Mutating a minibinder against a Mycobacteriales carrier domain-containing protein

The target is a carrier domain-containing protein from Mycobacteriales, or possibly one domain of it.

Target sequence: MGSTNDAVTNIVIDELELEETIDSVDVDADLIDEYEADSLGLIQVLARLNKEIGVKIPRDQAGGLTTIRKIWDRVNTDLVASAS

Starting binder sequence: PSAIDEALDRLRGSVDDDTLEEMREVFEEAQRLSPGFVEIVLEAIEEFGAERVSKKLLKAAKKIIRIQLLADEGDKLSDDEIRFLIIRFLERQ

This is the structural model for those sequences.
């Protein structure tokens, strides 16, 4: 589960072009307000989560995924549900 | 003349020739993946002006191409979604 969080974090950093590393990024920072994320970048993150991790998050539910921690929590919840 | 030629002609004075050539290639791919794309570009030029579009639209188009290539068939962006996303992208400071 920790390595899954690292994979999610790398996807976010890459797709949103954050000037951070996995060790420096603030996982509790609001991606829109503090990192100036745009809607296209967030949709790219969701597409990569589906392709690379296998978690499909509907685009209409993206509005609540405003921090990396929230994305972690959603991905981990969905992965546990699918494993059951 | 094609709609892509029209859009590029309207952007010509706002970017150098190398950037314009890249825009042609990117817009052609975006149009292939989403047949309404260039019409949306023309609408954006009318609403925001050629200078604003020329500074930001190349990046938006590349992001849209990436989304459409990664998306499963049922998850492709619609023309309406693309229009909305481009407008929001161009409105950002």
């Amino acid at each position: 589960m920790g390595s899954t969080n690292d994979a999610v974090t790398n996807i976010v950093i890459d797709e949103l072009e954050l000037e951070e590393t996995i060790d420096s990024v603030d996982v509790d920072a609001d991606l829109i307000d503090e990192y100036e994320a745009d809607s296209l970048g967030l949709i790219q993150v969701l597409a990569r989560l589906n392709k690379e991790i296998g978690v499909k998050i509907p685009r209409d539910q993206a509005g609540g995924l405003t921090t990396i921690r929230k994305i972690w929590d959603r991905v981990n919840t969905d992965l546990v549900a699918s494993a059951s | 003349p094609s709609a892509i030629d029209e859009a590029l002609d309207r952007l010509r004075g706002s970017v150098d020739d190398d950037t314009l050539e890249e825009m042609r290639e990117v817009f052609e791919e975006a149009q292939r993946l989403s047949p309404g794309f260039v019409e949306i570009v023309l609408e954006a030029i009318e609403e925001f002006g050629a200078e604003r579009v020329s500074k930001k639209l190349l990046k938006a188009a590349k992001k849209i191409i990436r989304i459409q290539l990664l998306a499963d068939e049922g998850d492709k962006l619609s023309d309406d979604e693309i229009r909305f996303l481009i407008i929001r992208f161009l409105e950002r400071q």

Every structure and binding outcome here is predicted by computer rather than measured.

How would K63→L/R66→M change the binder's engagement, given that its K63 lies against target L40 and hydrogen-bonds to Q44, while its R66 pairs with target E15 near R48? Predicted engagement weakens sharply, and no reliable binding arrangement emerges. Losing these polar links is a plausible cause, though the two mutations cannot be separated.

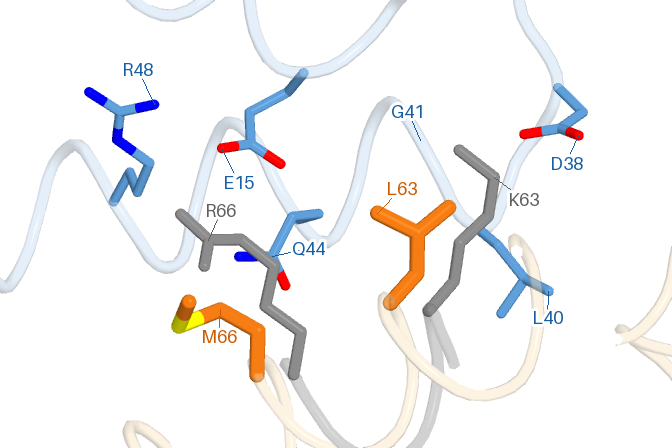
K63→L/R66→M near target E15, D38, L40, Q44 and R48, with old side chains gray, new ones orange and target residues blue. Only one of the repeated predictions is pictured each time, with dashes for its possible hydrogen bonds; the text goes by what most predictions agree on, which may be fewer bonds.

Does R66→G/D75→Q/R92→Y bind more tightly than the starting design, whose R66 pairs with target E15, D75 with target K56, and R92 with the target backbone at E36 and A37? No, it is predicted to bind far less tightly, and its placement is uncertain. Salt bridges are forfeited, and glycine may also loosen the binder's fourth helix.

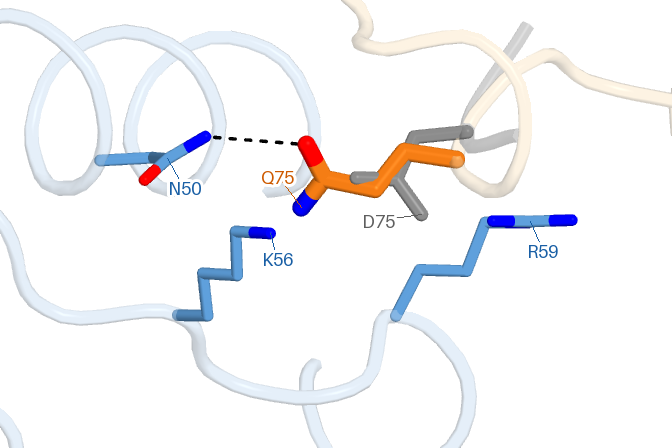
D75→Q beside target N50, K56 and R59.

Is R66→Q/I67→V/R92→A expected to keep, gain or lose binding? It replaces the same arginines and shortens I67, which rests against target I43 and Q44. It is likely to lose binding. Binder Q66 hydrogen-bonds to target Q44, V67 keeps its neighbors, and A92 has no lasting partner. New contacts with target K51 and K56 apparently fail to compensate.

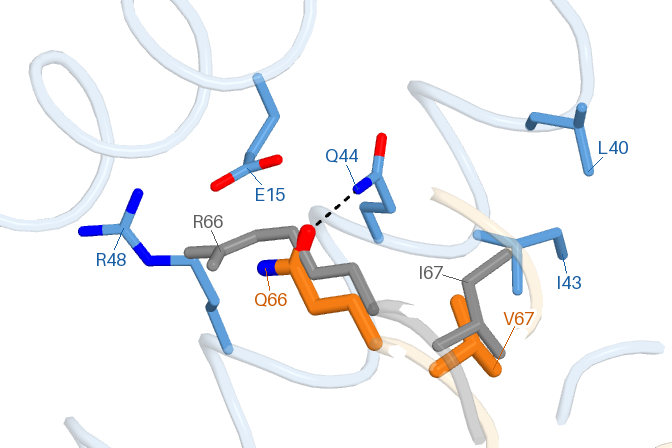
R66→Q/I67→V among target E15, I43, Q44 and R48.

What would D75→E/R88→L/R92→Y do to engagement? Binder D75 links to target K56 and the R59 backbone, R88 grazes target S39, and R92 reaches target E36 through D38. Modelled engagement weakens. E75 keeps the old links and adds target N50, and L88 settles against target S39, but Y92 only brushes target I32. The lost backbone hydrogen bonds at position 92 may contribute.

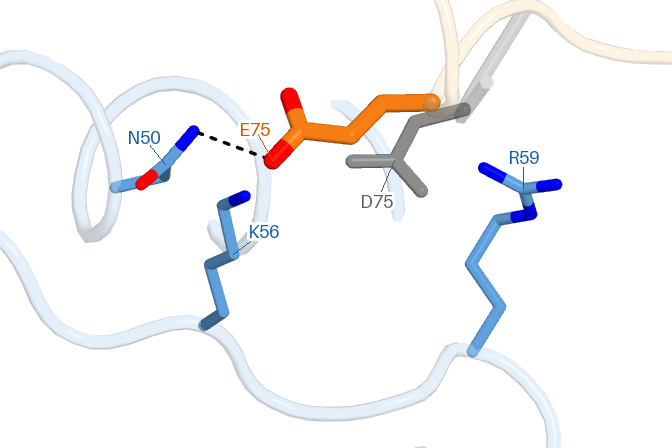
D75→E with target N50, K56 and R59.

Does K59→H/K63→D/F89→L tighten binding, when K59 pairs with target E17, K63 meets target L40 and Q44, and F89 covers target D38 and L40? No, computed binding is much weaker, with no dependable pose. Aspartate may be repelled by this acidic part of the target, although either accompanying mutation could also hurt.

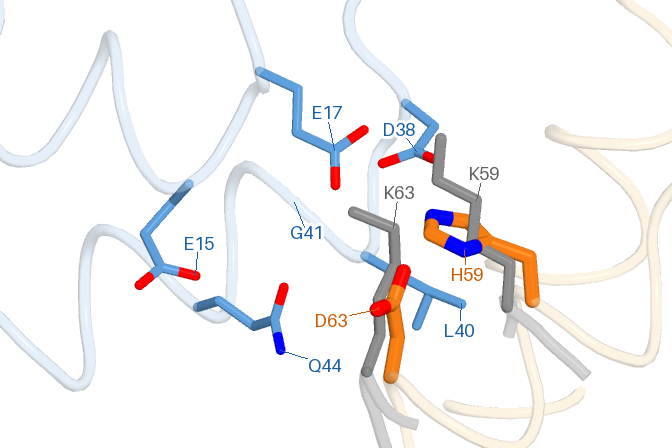
K59→H/K63→D near target E15, E17, D38 and Q44.

Should A71→L, at a binder loop position without a steady target contact, keep, gain or lose binding? It is predicted to gain a great deal and becomes the incumbent, the design on which further steps build. L71 reaches target A47. The longer nonpolar side chain probably covers surface that alanine leaves open, with the target's small alanine allowing a close approach.

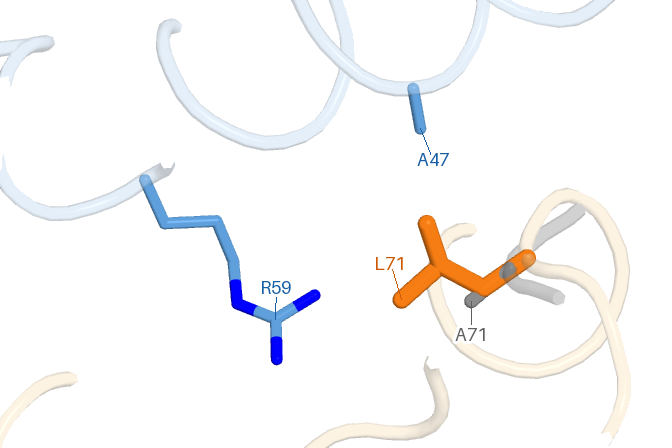
A71→L beside target A47 and R59.

How would K63→L/L71→F alter engagement? In the incumbent, K63 pairs with target D38 besides meeting L40 and Q44, and L71 touches target A47. Predicted engagement falls steeply. L63 retains only target L40, while F71 spreads over target I43, A47 and R59. The extra nonpolar contact may not repay the lost polar links, or the ring may itself fit poorly.

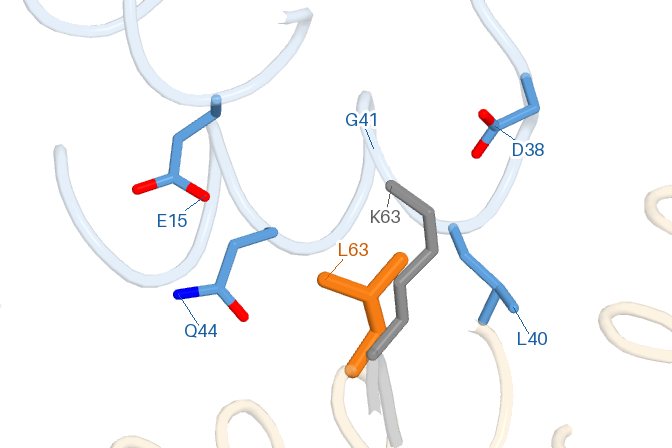
K63→L near target D38, L40 and Q44.

Does R66→E/L77→M/F89→Y bind more tightly than the incumbent, where R66 pairs with target E15, L77 leans on target R59, and F89 covers target D38 and L40? No, far less tightly, by prediction. E66 now meets target K51, while M77 and Y89 merely skim target R59 and Q44. Binder K63 loses target D38 and L71 loses target A47, suggesting a shifted interface, perhaps partly from the charge reversal.

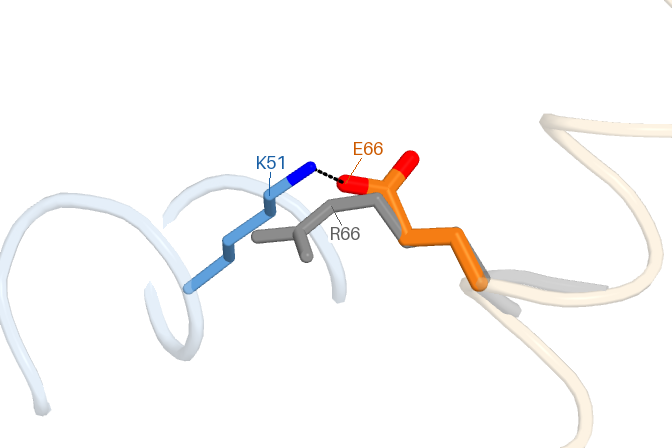
R66→E and target K51, with the old binder laid onto the new pose.

Is R88→T/F89→T/R92→A likely to keep, gain or lose binding? The arginines only graze target S39 and I32, whereas F89 sits against target D38 and L40. A loss is expected. T88 still grazes target S39, T89 hardly reaches target L40, and A92 has no partner. Binder K59 gains target E17, but K63 loses its hydrogen bond to target Q44. The missing ring is a reasonable, unproven suspect.

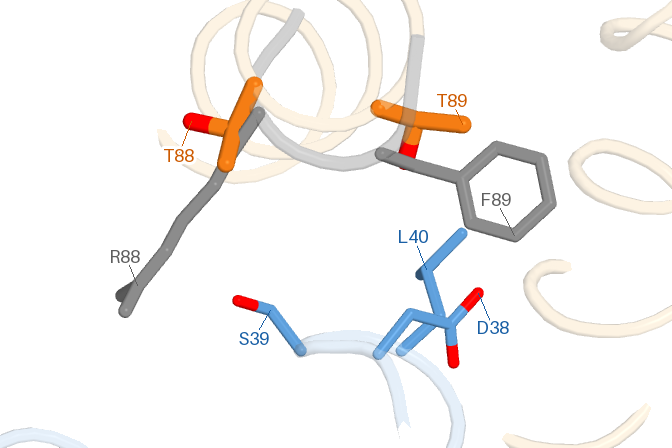
R88→T/F89→T beside target D38, S39 and L40.

How would engagement respond to L70→T/L77→Y/E81→L, where L70 touches target A47, L77 touches target R59, and E81 forms a salt bridge with that arginine? It weakens greatly in the prediction. T70 hydrogen-bonds to target Q44, Y77 meets target I43, and L81 contacts target R59 without a charge to offer. Despite new polar links elsewhere, binder K63 loses target Q44, so the rearrangement may trade useful contacts for poorer ones.

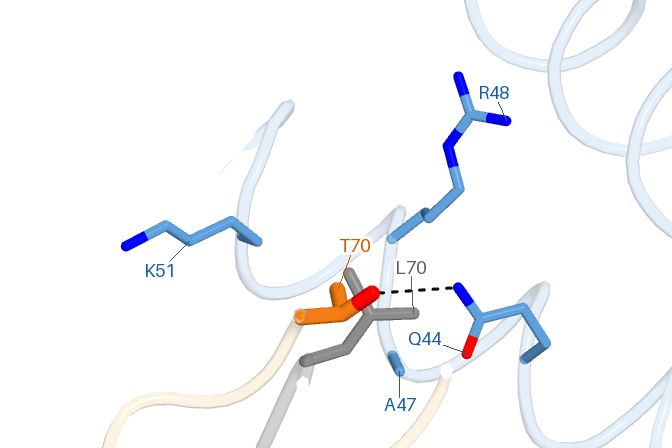
L70→T among target Q44, A47, R48 and K51.

Does L85→V, replacing a leucine that rests on target L40, make binding tighter? No, predicted binding is far weaker, and the complex cannot be confidently modelled. Valine is shorter and less suited to helices, so it may fall short of the target or unsettle the binder's fifth helix.

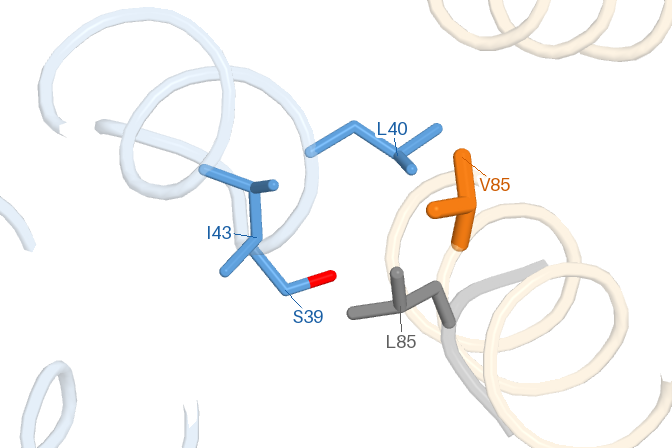
L85→V near target S39, L40 and I43, with the variant laid onto the earlier design's pose.

Would I67→Q keep, gain or lose binding, given that I67 nestles against target I43 and Q44? It is likely to lose heavily, and no trustworthy arrangement appears. The probable cost is burying a polar amide where a hydrocarbon side chain fits.

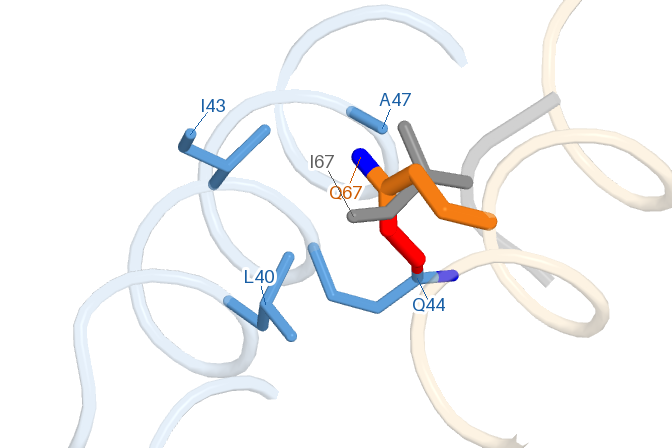
I67→Q among target L40, I43, Q44 and A47.

What does I67→M/L71→Y do to engagement, with I67 against target I43 and Q44 and L71 against target A47? Computed engagement drops sharply. M67 keeps the same neighbors, and Y71 adds target R59 to A47, so the contacts alone do not explain the loss.

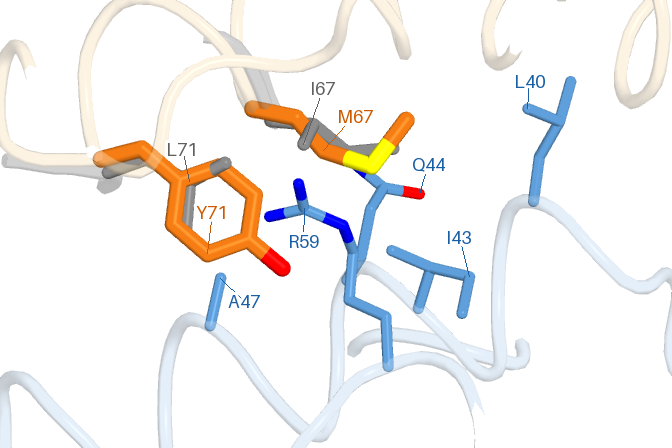
I67→M/L71→Y near target I43, Q44, A47 and R59.

Is I67→H/L70→Q/D75→E a tighter binder than the incumbent, whose I67 and L70 cover target I43, Q44 and A47 while D75 links to target K56 and R59? No, it is predicted to be much weaker, without a credible pose. Making the central nonpolar contacts more polar may be responsible, though E75 cannot be cleared.

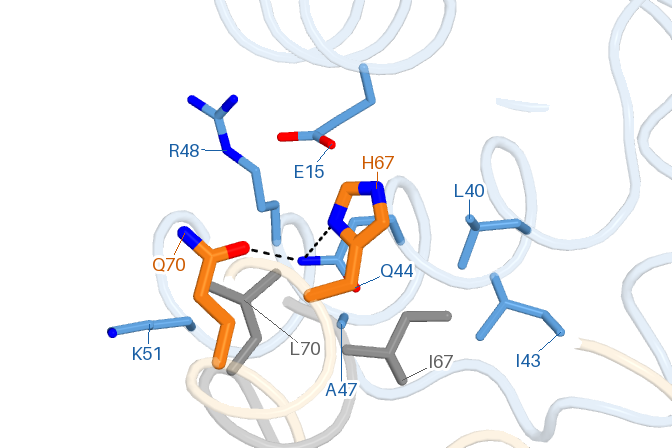
I67→H/L70→Q near target I43, Q44, A47 and R48.

Is P1→S/L77→M expected to keep, gain or lose binding, when P1 has no steady partner and L77 leans on target R59? It is likely to gain, and becomes the incumbent. S1 stays out of contact, M77 lies along target R59, and binder E81 now presses against that arginine too. Flexible methionine may fit well here, but it is not tested alone and also appears in an earlier losing combination.

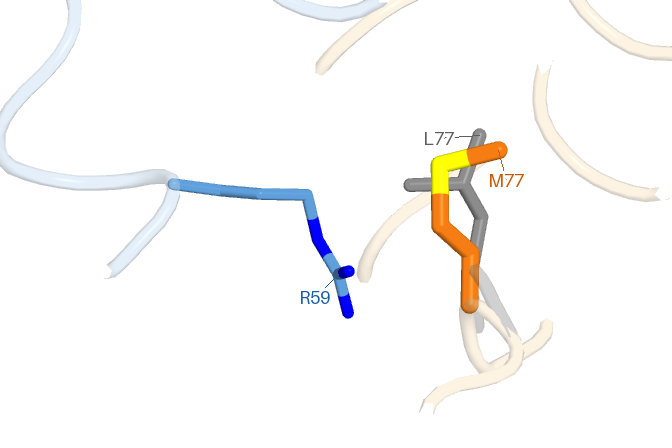
L77→M beside target R59.

How would I4→V/K55→E affect engagement, given that neither binder residue steadily touches the target? Predicted engagement is about unchanged, so the incumbent stays. V4 and E55 also lack lasting contacts, which probably explains the indifference.

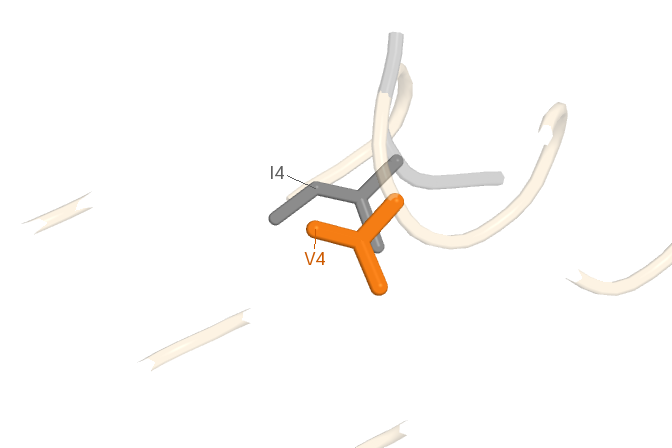
I4→V, with no target residue close enough to be drawn.

Does K63→F bind more tightly, replacing a lysine that pairs with target D38, lies against L40 and hydrogen-bonds to Q44? No, modelled binding is far weaker, and the binder finds no convincing placement. A phenyl ring supplies neither polar link and may be too bulky for the site.

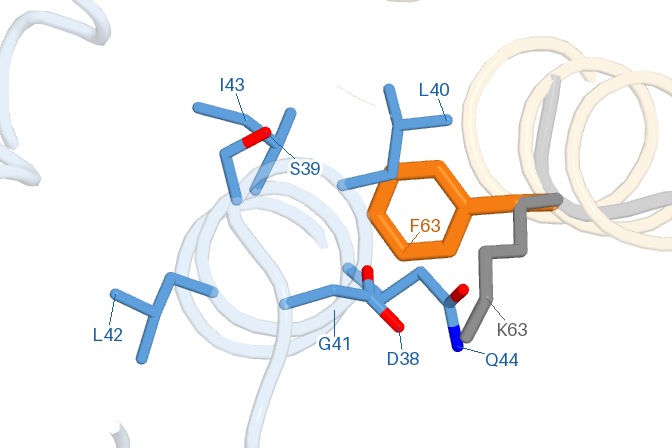
K63→F near target D38, L40, G41 and Q44, with the variant laid onto the earlier design's pose.

Should Q31→E/K63→R/R92→N keep, gain or lose binding? Binder Q31 has no steady contact, K63 meets target D38, L40 and Q44, and R92 brushes target I32. A gain is predicted, making this the incumbent. R63 retains those partners, touches target G41 and hydrogen-bonds to the target E15 backbone. E31 stays unengaged, N92 grazes target S39, and binder L85 shifts from target L40 to I43. Arginine's broader hydrogen bonding could explain the gain, though no variant isolates it.

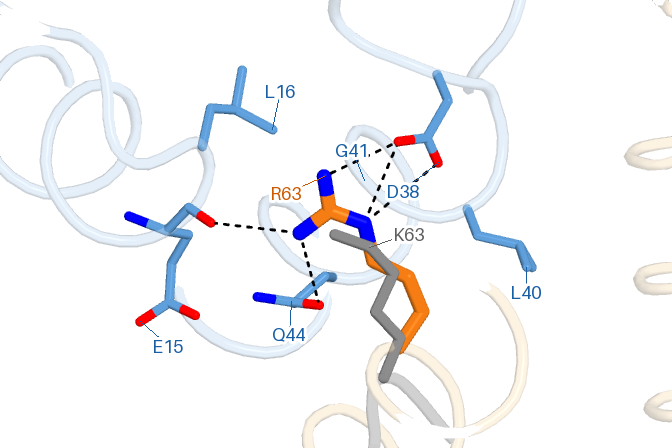
K63→R among target E15, D38, L40, G41 and Q44.

How would D75→E/E81→R change engagement, when D75 pairs with target K56 and E81 with target R59? Predicted engagement weakens severely, leaving no reliable pose. Repulsion between binder R81 and target R59 is a likely reason, although the longer E75 may contribute.

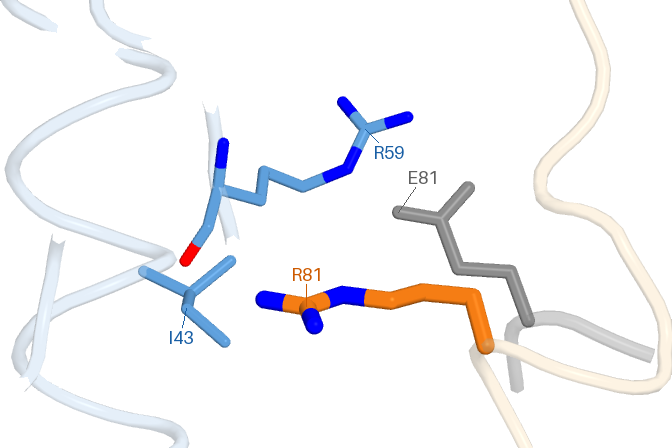
E81→R near target I43 and R59, with the variant laid onto the earlier design's pose.

Which design comes out best? It carries P1→S/Q31→E/K63→R/A71→L/L77→M/R92→N, has a confidently modelled interface, and is predicted to bind far better than the start.

Final binder sequence: SSAIDEALDRLRGSVDDDTLEEMREVFEEAERLSPGFVEIVLEAIEEFGAERVSKKLLKAAKRIIRIQLLLDEGDKMSDDEIRFLIIRFLENQ

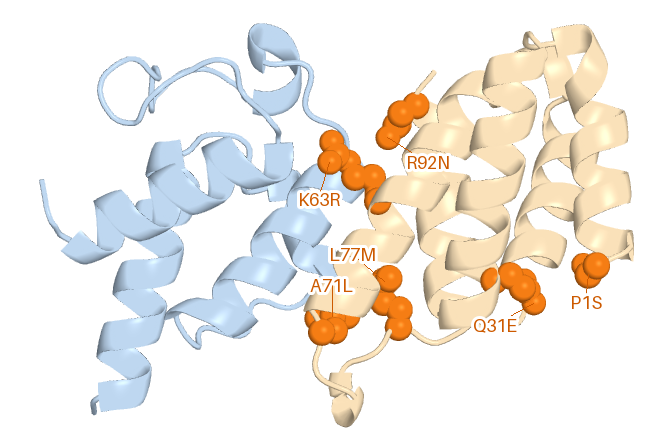
The whole final complex, with the target pale blue, the binder pale orange and side chains that differ from the start as orange spheres.

What does this target want from a binder? The predictions favor a nonpolar center over target L40, I43 and A47, supplied by binder I67, L70, L71, L85 and F89. Single mutations give the clearest support: leucine beats alanine at 71 and valine at 85, and isoleucine beats glutamine at 67. The case for L70 and F89 rests on combined mutations.

Around that center, the predictions favor complementary charges. Binder position 63 suits a long, positive hydrogen-bond donor facing target D38 and Q44, with arginine in the best design. Binder K59 also pairs with target D38, and R66 with target E15. On the other flank, acidic binder D75 and E81 meet target K56 and R59, while binder M77 lies along that arginine.

The predictions discourage nonpolar or acidic residues at binder position 63, polar ones at 67 and shortening at 85. Rings at 71 and charge reversals at 66 or 81 also fare badly, though only tested in combination. Extra contacts alone do not ensure better predicted binding, and the favored designs add them while preserving the nonpolar center and the charge pairing on both flanks.